Our target was a nucleotidyltransferase family protein from Planctomycetota, possibly a single domain of it: MNDIRGRREQILQIAARHGADRVRIFGSVSRGEASPASDVDVLVHLADQATLLDQIALKHELEDLLGCTVDVVDDEAVHPALRDDVLAQAVAL

We began with this 84-residue minibinder: RSLKYEDKVWEFFDENDGRSYKAIIEEDEKGIYVRVAPADEEPSEFGYMAMRLKPENILIEDENGNLTLYNAEVNESIHMKLIQ

Modelled complex:
């Protein structure tokens, strides 16, 4: 988590370039349970003009910045079975 | 509720990163969702990148079940081939 917070401004700038805002972290990193092999789970709001290719590019740019696997999830596309959990654990950057 | 997307998998190529991706489509009363993973990985519920389609995103199906995901806001298309 410390590396992620130390790069907050860079993460938000990358997100904005791809039409994403309201950036939050969830999953094992947000709970302090991360290992070196852990994915970083990022929850975002996507603007109307953001495409699926923007989301993929955002994933790759965040992976390059953070040096680990990143998944980018549209906050309107969280699986219904997980939605309450994800929203409860998500931490704003 | 639509079953037309159930158990189907599509594949597309992203020219920006030179990789192929698998995609599945889900529909519920709130909308249509695209979930993607790299084609060389098995998707998981937690590992999928996911996007809810907005009114600017139009799904166009051909007679073979292939899909074009068109974004009218930026005039951009993703051509997805049915593979399963």
């Amino acid at each position: 988590m410390n590396d992620i917070r130390g790069r907050r401004e860079q993460i938000l700038q990358i997100a904005a370039r791809h039409g994403a805002d309201r950036v939050r972290i969830f999953g094992s990193v947000s709970r302090g349970e991360a290992s070196p092999a852990s994915d970083v789970d990022v929850l975002v709001h996507l603007a109307d003009q953001a495409t699926l290719l923007d989301q993929i590019a955002l994933k790759h740019e965040l992976e390059d910045l953070l040096g680990c696997t990143v998944d980018v999830v549209d906050d309107e596309a969280v699986h219904p079975a997980l939605r309450d959990d994800v929203l409860a654990q998500a931490v704003a950057l | 509720r639509s079953l037309k997307y159930e158990d189907k998998v599509w594949e597309f190529f992203d020219e920006n990163d030179g990789r192929s991706y698998k995609a599945i489509i889900e529909e519920d009363e709130k909308g249509i969702y695209v979930r993607v993973a790299p084609a060389d990985e098995e998707p998981s519920e937690f590992g999928y990148m996911a996007m809810r389609l907005k009114p600017e995103n139009i799904l166009i199906e051909d007679e073979n079940g292939n899909l074009t995901l068109y974004n009218a806001e930026v005039n951009e298309s993703i051509h997805m081939k049915l593979i399963q």

The site centred on a target helix bearing the hydrophobic Leu52, Leu53 and Ile56, with loops around Asp48 and Ala77 nearby. The binder covered the helix with its strands, one of which also made backbone hydrogen bonds to target Asp74. Every structure and binding effect here, however plausible, was computed rather than measured.

## Variant 1

Once the binder had valine in place of Tyr33, isoleucine in place of Arg52 and asparagine in place of Glu56, its predicted binding was neither tighter nor weaker. Val33 still touched target Ala77, and Ile52 kept the backbone bond to target Asp74. Removing a negative charge beside target Asp48 brought no net benefit, so we kept the starting design.

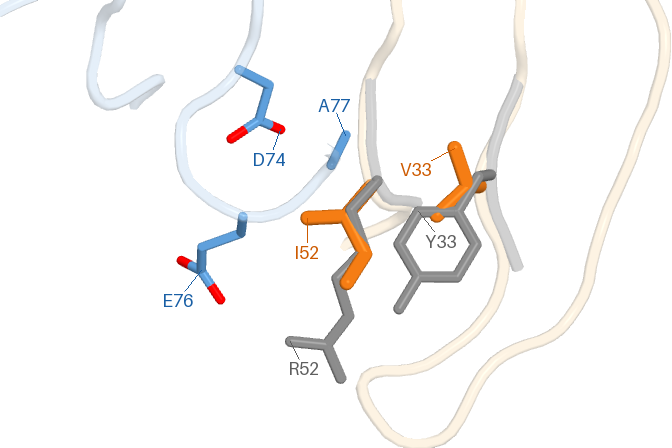
Isoleucine for Arg52 and valine for Tyr33 near target Asp74, Glu76 and Ala77, with old side chains gray, new ones orange and target residues blue. The close-ups each come from a single predicted structure, whose polar contacts are dashed; only those that persist from model to model count as bonds in the text.

## Variant 2

Computationally, the binder with serine in place of Ala50 and valine in place of Ile78 bound more favorably than the start. Serine added a hydrogen bond to the backbone of target Ala77, while valine held target Leu53 but released Leu52. Binder Asp28 and Glu29 also formed salt bridges with target Arg83. The new polar contacts probably helped, and this became the current lead.

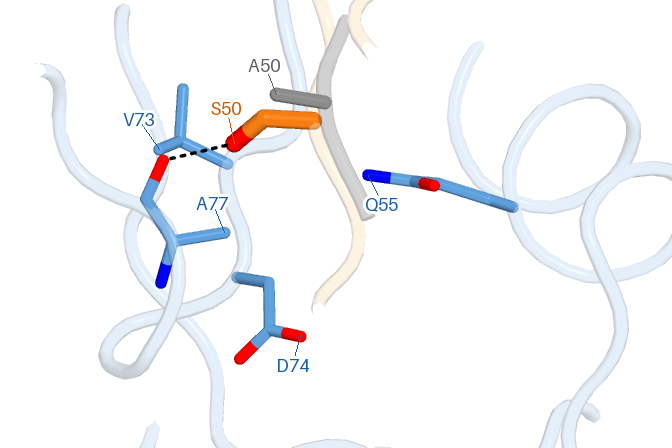
Serine for Ala50, with target Gln55, Val73, Asp74 and Ala77.

## Variant 3

The predicted effect of histidine in place of Ala37 and Asn71, with alanine in place of Tyr48 and Glu56, was positive. His71 kept a backbone contact with target Asp48 through a hydrogen bond and now lay against target Gln49. Ala56 removed a repulsive charge, though that had not sufficed in variant 1. Positions 37 and 48 made little or no contact. All four mutations were carried forward.

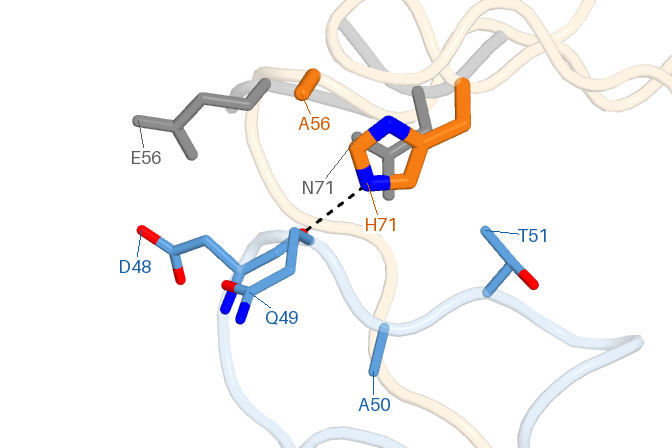
Histidine for Asn71 and alanine for Glu56, beside target Asp48, Gln49 and Thr51.

## Variant 4

Isoleucine in place of Val34 and Val78, with lysine in place of Phe46, left predicted affinity about level. Lys46 gave up hydrophobic contacts with target Phe26, Leu82 and Val86 and sat near the like-charged target Arg31. Ile78 regained target Leu52, perhaps compensating, and Ile34 grazed it. The current lead stayed.

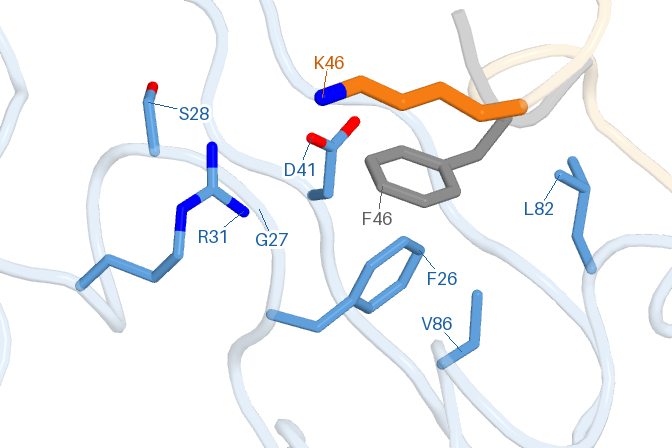
Lysine for Phe46, among target Phe26, Arg31, Asp41 and Leu82.

## Variant 5

With glycine in place of Phe12, alanine in place of Lys30, leucine in place of Phe46 and methionine in place of His71, the binder became far weaker in prediction. Glycine left target Leu52 and Ile56 without their aromatic partner, and methionine lost the hydrogen bond to target Asp48. Those losses may have outweighed removing Lys30's charge from beside target Arg83.

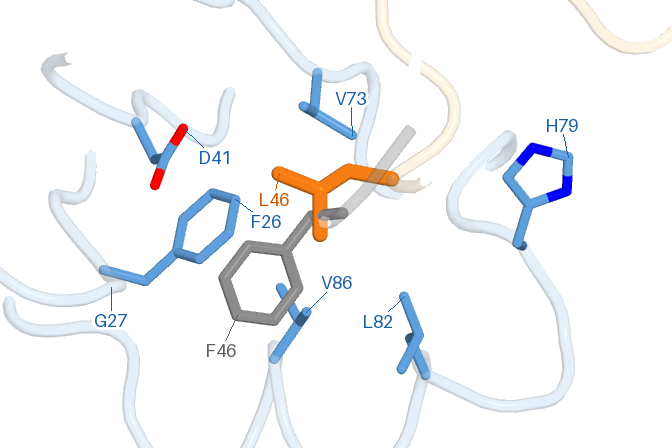
Leucine for Phe46, near target Phe26, His79 and Leu82.

## Variant 6

Computationally, phenylalanine in place of Tyr33, isoleucine in place of Phe46, histidine in place of Arg52 and alanine in place of Val78 compared very unfavorably with the current lead. No reliable binding arrangement emerged. The old residues had touched target Ala77, Phe26, Glu76 and Leu53, but we could not tell which change mattered.

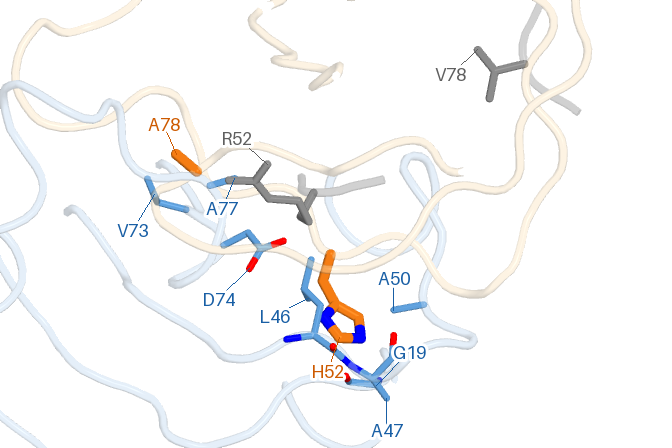
Histidine for Arg52 and alanine for Val78, overlaid on the earlier pose with target Val73, Asp74 and Ala77.

## Variant 7

The predicted effect of tyrosine in place of Phe46 and Lys54, glutamine in place of Ser50 and histidine in place of Arg52 was strongly negative. Tyr54 lost lysine's salt bridge to target Asp48 and its hydrogen bond to target Leu46. Gln50 lost the bond to target Ala77, and the bridges to target Arg83 vanished. Shedding these polar anchors probably explained the drop.

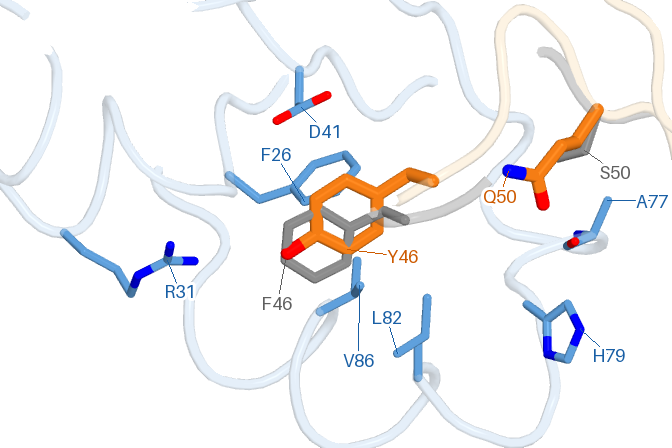
Tyrosine for Phe46 and glutamine for Ser50, near target Phe26, Asp41 and Ala77.

## Variant 8

Tyrosine in place of Phe12, asparagine in place of Asp14, glutamate in place of Asp17 and methionine in place of Glu26 together spared predicted affinity. Tyr12 still covered the target helix, at Leu53 and Ile56, and Glu17 preserved the hydrogen bond to target His60. The other two positions were marginal. The current lead stayed.

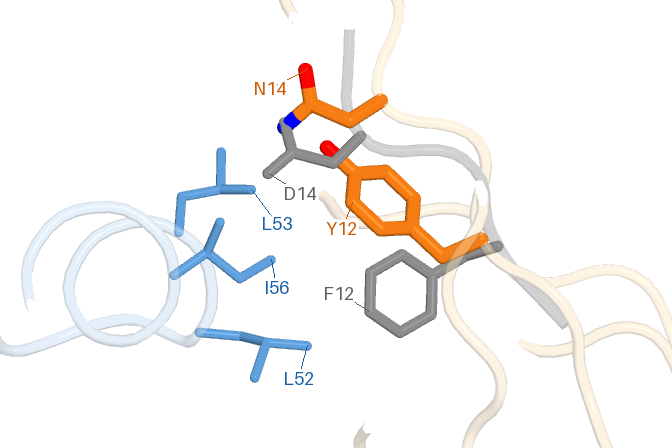
Tyrosine for Phe12 and asparagine for Asp14, by target Leu52, Leu53 and Ile56.

## Variant 9

Once we put valine in place of Phe46, asparagine in place of Ser50, isoleucine in place of Lys54 and glycine in place of Glu76, predicted binding became much weaker. The complex could not be modelled with confidence. The replaced residues had supplied polar links to target Ala77, Asp48 and Thr51, so several anchors may have failed together.

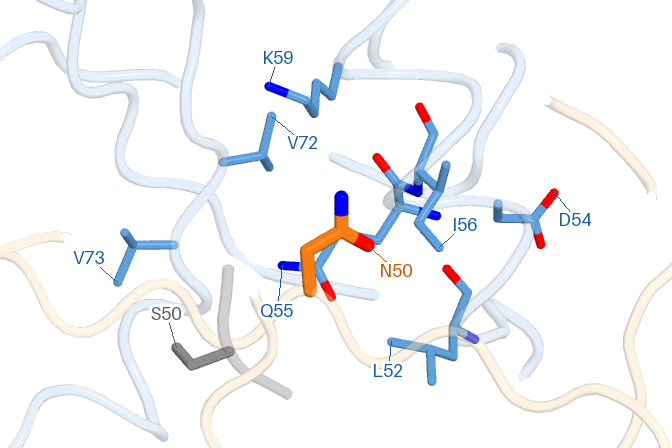
Asparagine for Ser50, overlaid on the earlier pose with target Gln55, Val72 and Val73.

## Variant 10

Computationally, the binder with methionine in place of Asp28, leucine in place of Phe46 and valine in place of Leu69 bound far less favorably than the current lead. Methionine could not pair with target Arg83, and binder Glu29 lost its bridge too. The shorter Leu46 and Val69 side chains missed target Val86 and Leu52, respectively. Both charge pairing and packing appeared to suffer.

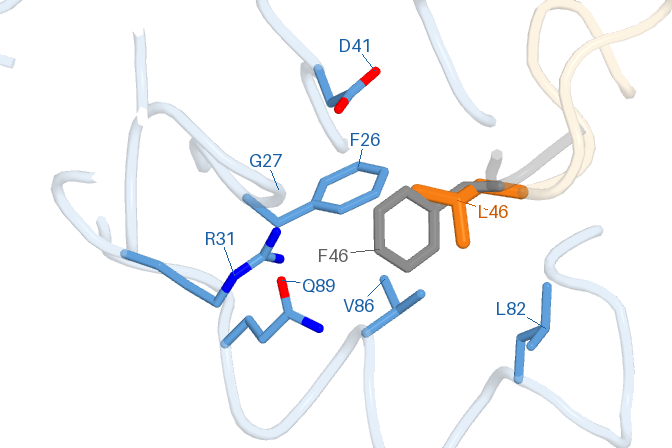
Leucine for Phe46, among target Phe26, Leu82 and Val86.

## Variant 11

The predicted effect of tyrosine in place of Asp17, with phenylalanine in place of Val78 and Met80, was negative. The rings added packing along the target helix, but position 17 lost its hydrogen bond to target His60. Binder Leu69 and Glu76 also lost packing on that helix, suggesting that the bulk crowded its neighbours.

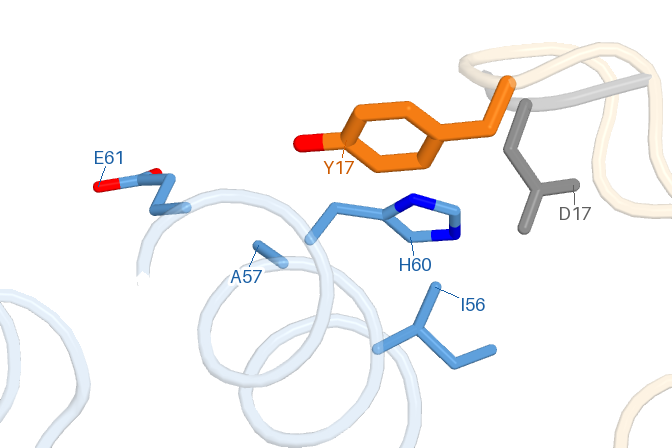
Tyrosine for Asp17, against target Ile56, Ala57 and His60.

## Variant 12

Tryptophan in place of Glu45, glutamine in place of Lys54 and leucine in place of His71 severely compromised predicted affinity. Tryptophan only brushed target His79. The other mutations removed the salt bridge to target Asp48 and hydrogen bonds to the backbone of target Leu46 and Asp48. That stretch seemed to need a positive charge and well-placed donors.

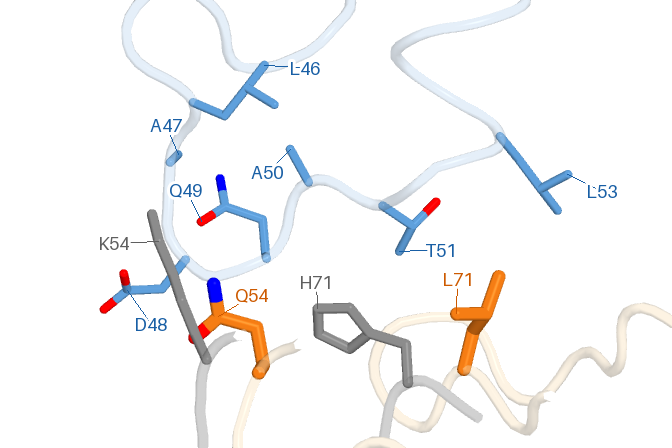
Leucine for His71 and glutamine for Lys54, near target Leu46, Asp48 and Thr51.

## Variant 13

With asparagine in place of Asp7, leucine in place of Glu45 and lysine in place of Phe46, the binder became tighter in prediction. Leu45 settled against target His79 and Leu82, while Lys46 formed salt bridges with target Asp41 and Asp71. Position 7 stayed out of contact. Lysine had missed those aspartates in variant 4, so its value apparently depended on context, perhaps on Leu45. This became the current lead.

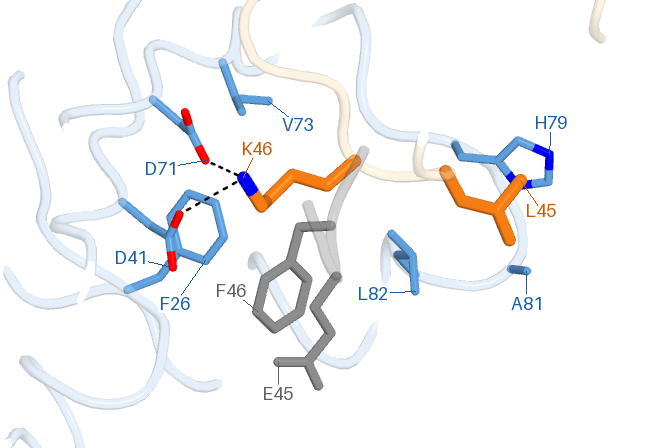
Lysine for Phe46 and leucine for Glu45, with target Asp41, Asp71, His79 and Leu82.

## Variant 14

Computationally, leucine in place of Arg19, alanine in place of Glu29 and arginine in place of Tyr33 compared unfavorably with the current lead. Contacts at positions 19 and 33 were unchanged. However, Ala29 and binder Asp28 both lost target Arg83, and binder Lys46 lost target Asp71. The broken salt bridges were the likeliest cause.

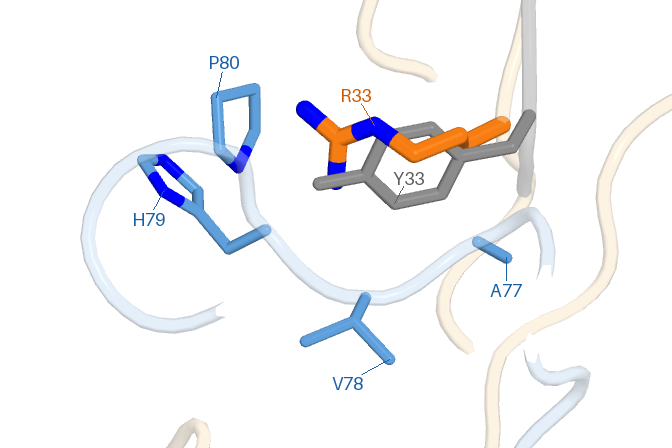
Arginine for Tyr33, beside target Ala77, His79 and Pro80.

## Variant 15

The predicted effect of asparagine in place of Asp14, tyrosine in place of Ala48, glutamine in place of Glu76 and isoleucine in place of Val78 was negative. Gln76 kept its contacts, and Asn14 and Ile78 had appeared in neutral variants. Suspicion fell on Tyr48, which reached target Lys59 while binder positions 48 and 50 lost their backbone bonds to target Val72.

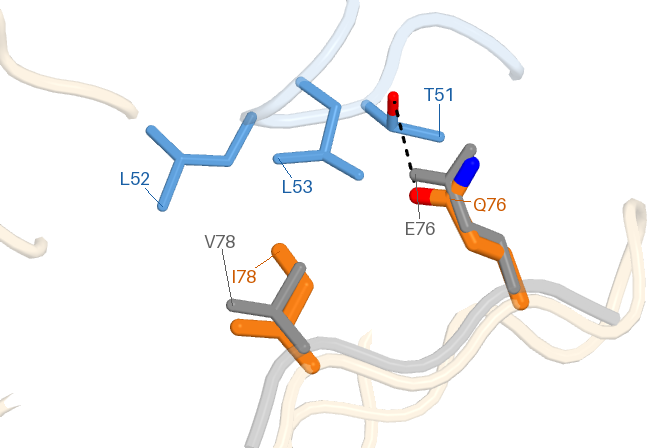
Glutamine for Glu76 and isoleucine for Val78, by target Thr51, Leu52 and Leu53.

## Variant 16

Methionine in place of Phe12, histidine in place of Ala48 and isoleucine in place of Met49 preserved predicted affinity. Met12 still touched target Leu52, His48 kept the backbone bond to target Val72, and Ile49 matched methionine's contacts. Binder Lys46 lost its bridge to target Asp71 without evident net cost. The current lead stayed.

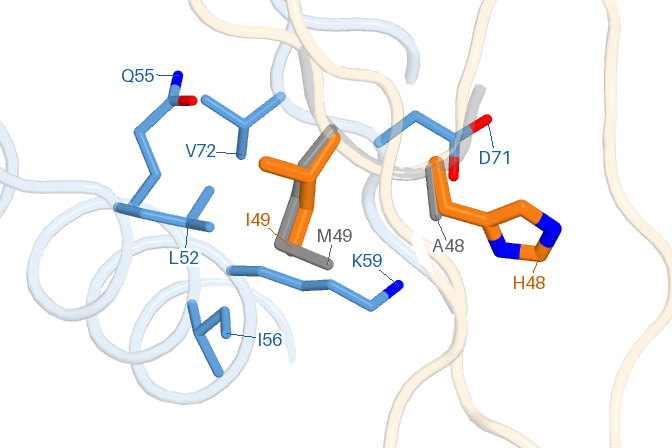
Isoleucine for Met49 and histidine for Ala48, near target Ile56, Lys59 and Val72.

## Variant 17

Once the binder had tyrosine in place of Asp14, leucine in place of Asp28, arginine in place of Lys30 and glutamate in place of Met49, its predicted binding was far weaker. The binder shifted on the target. Glu49 paired with target Lys59 but left Ile56, and Leu28 lost target Arg83. A charge in the hydrophobic centre may have been costly.

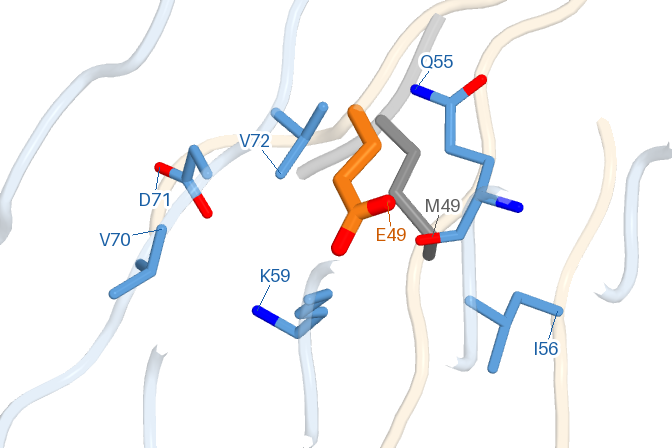
Glutamate for Met49, among target Gln55, Ile56, Lys59 and Asp71.

## Variant 18

Computationally, histidine in place of Phe12, arginine in place of Glu26 and glycine in place of Met80 compared very unfavorably with the current lead. No trustworthy complex emerged. Of the old residues, only Phe12 had made substantial contact, so a more polar ring beside target Leu52 and Ile56 was suspect. Glycine might also have destabilized its strand.

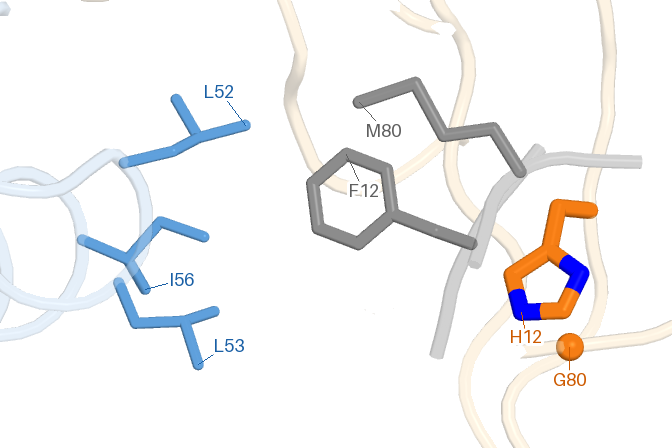
Histidine for Phe12 and glycine for Met80, overlaid on the earlier pose with target Leu52, Leu53 and Ile56.

## Variant 19

The predicted effect of glutamine in place of Arg19 and Glu76 was neutral. Position 19 remained at the fringe of target His60. Gln76 retained the hydrogen bond to target Thr51 and the contact with Leu53, suggesting that no charge was needed there. The current lead stayed.

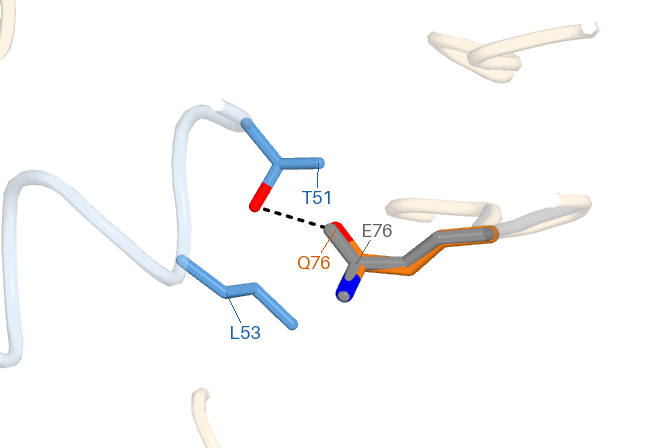
Glutamine for Glu76, with target Thr51 and Leu53.

## What the predictions favored

The best design was variant 13, which inherited the mutations of variants 2 and 3: RSLKYENKVWEFFDENDGRSYKAIIEEDEKGIYVRVHPADEEPSLKGAMSMRLKPANILIEDENGNLTLYHAEVNESVHMKLIQ

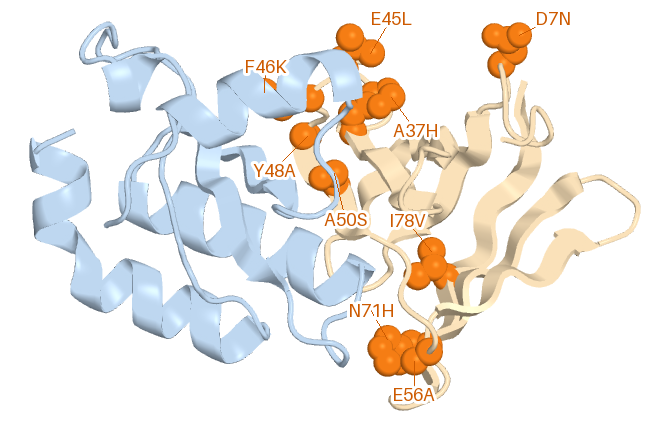
The final complex, with the target pale blue, the binder pale orange and side chains differing from the start as orange spheres.

Its interface was modelled confidently, and its predicted binding was far better than the start's. Because mutations came in groups, the lessons for individual positions remained inferences.

The predictions favored hydrophobic cover for target Leu52, Leu53 and Ile56: phenylalanine, tyrosine or methionine at binder position 12, methionine or isoleucine at 49, and moderately sized side chains at 51, 69 and 78. Alongside, they favored backbone pairing with target Val72 and Asp74, with a small residue at binder 48 and serine at 50.

Around the rim, they favored binder Lys54 and His71 facing target Asp48, acids at 28 and 29 facing target Arg83, and Leu45 beside a Lys46 able to reach target Asp41 and Asp71. Hydrogen-bonding side chains at binder 17 and 76 suited target His60 and Thr51.

They argued against glycine or histidine at binder 12, a charge at 49, bulky rings at 48 or 78 that disturbed neighbouring contacts, and giving up the polar anchors at 28, 50, 54 and 71.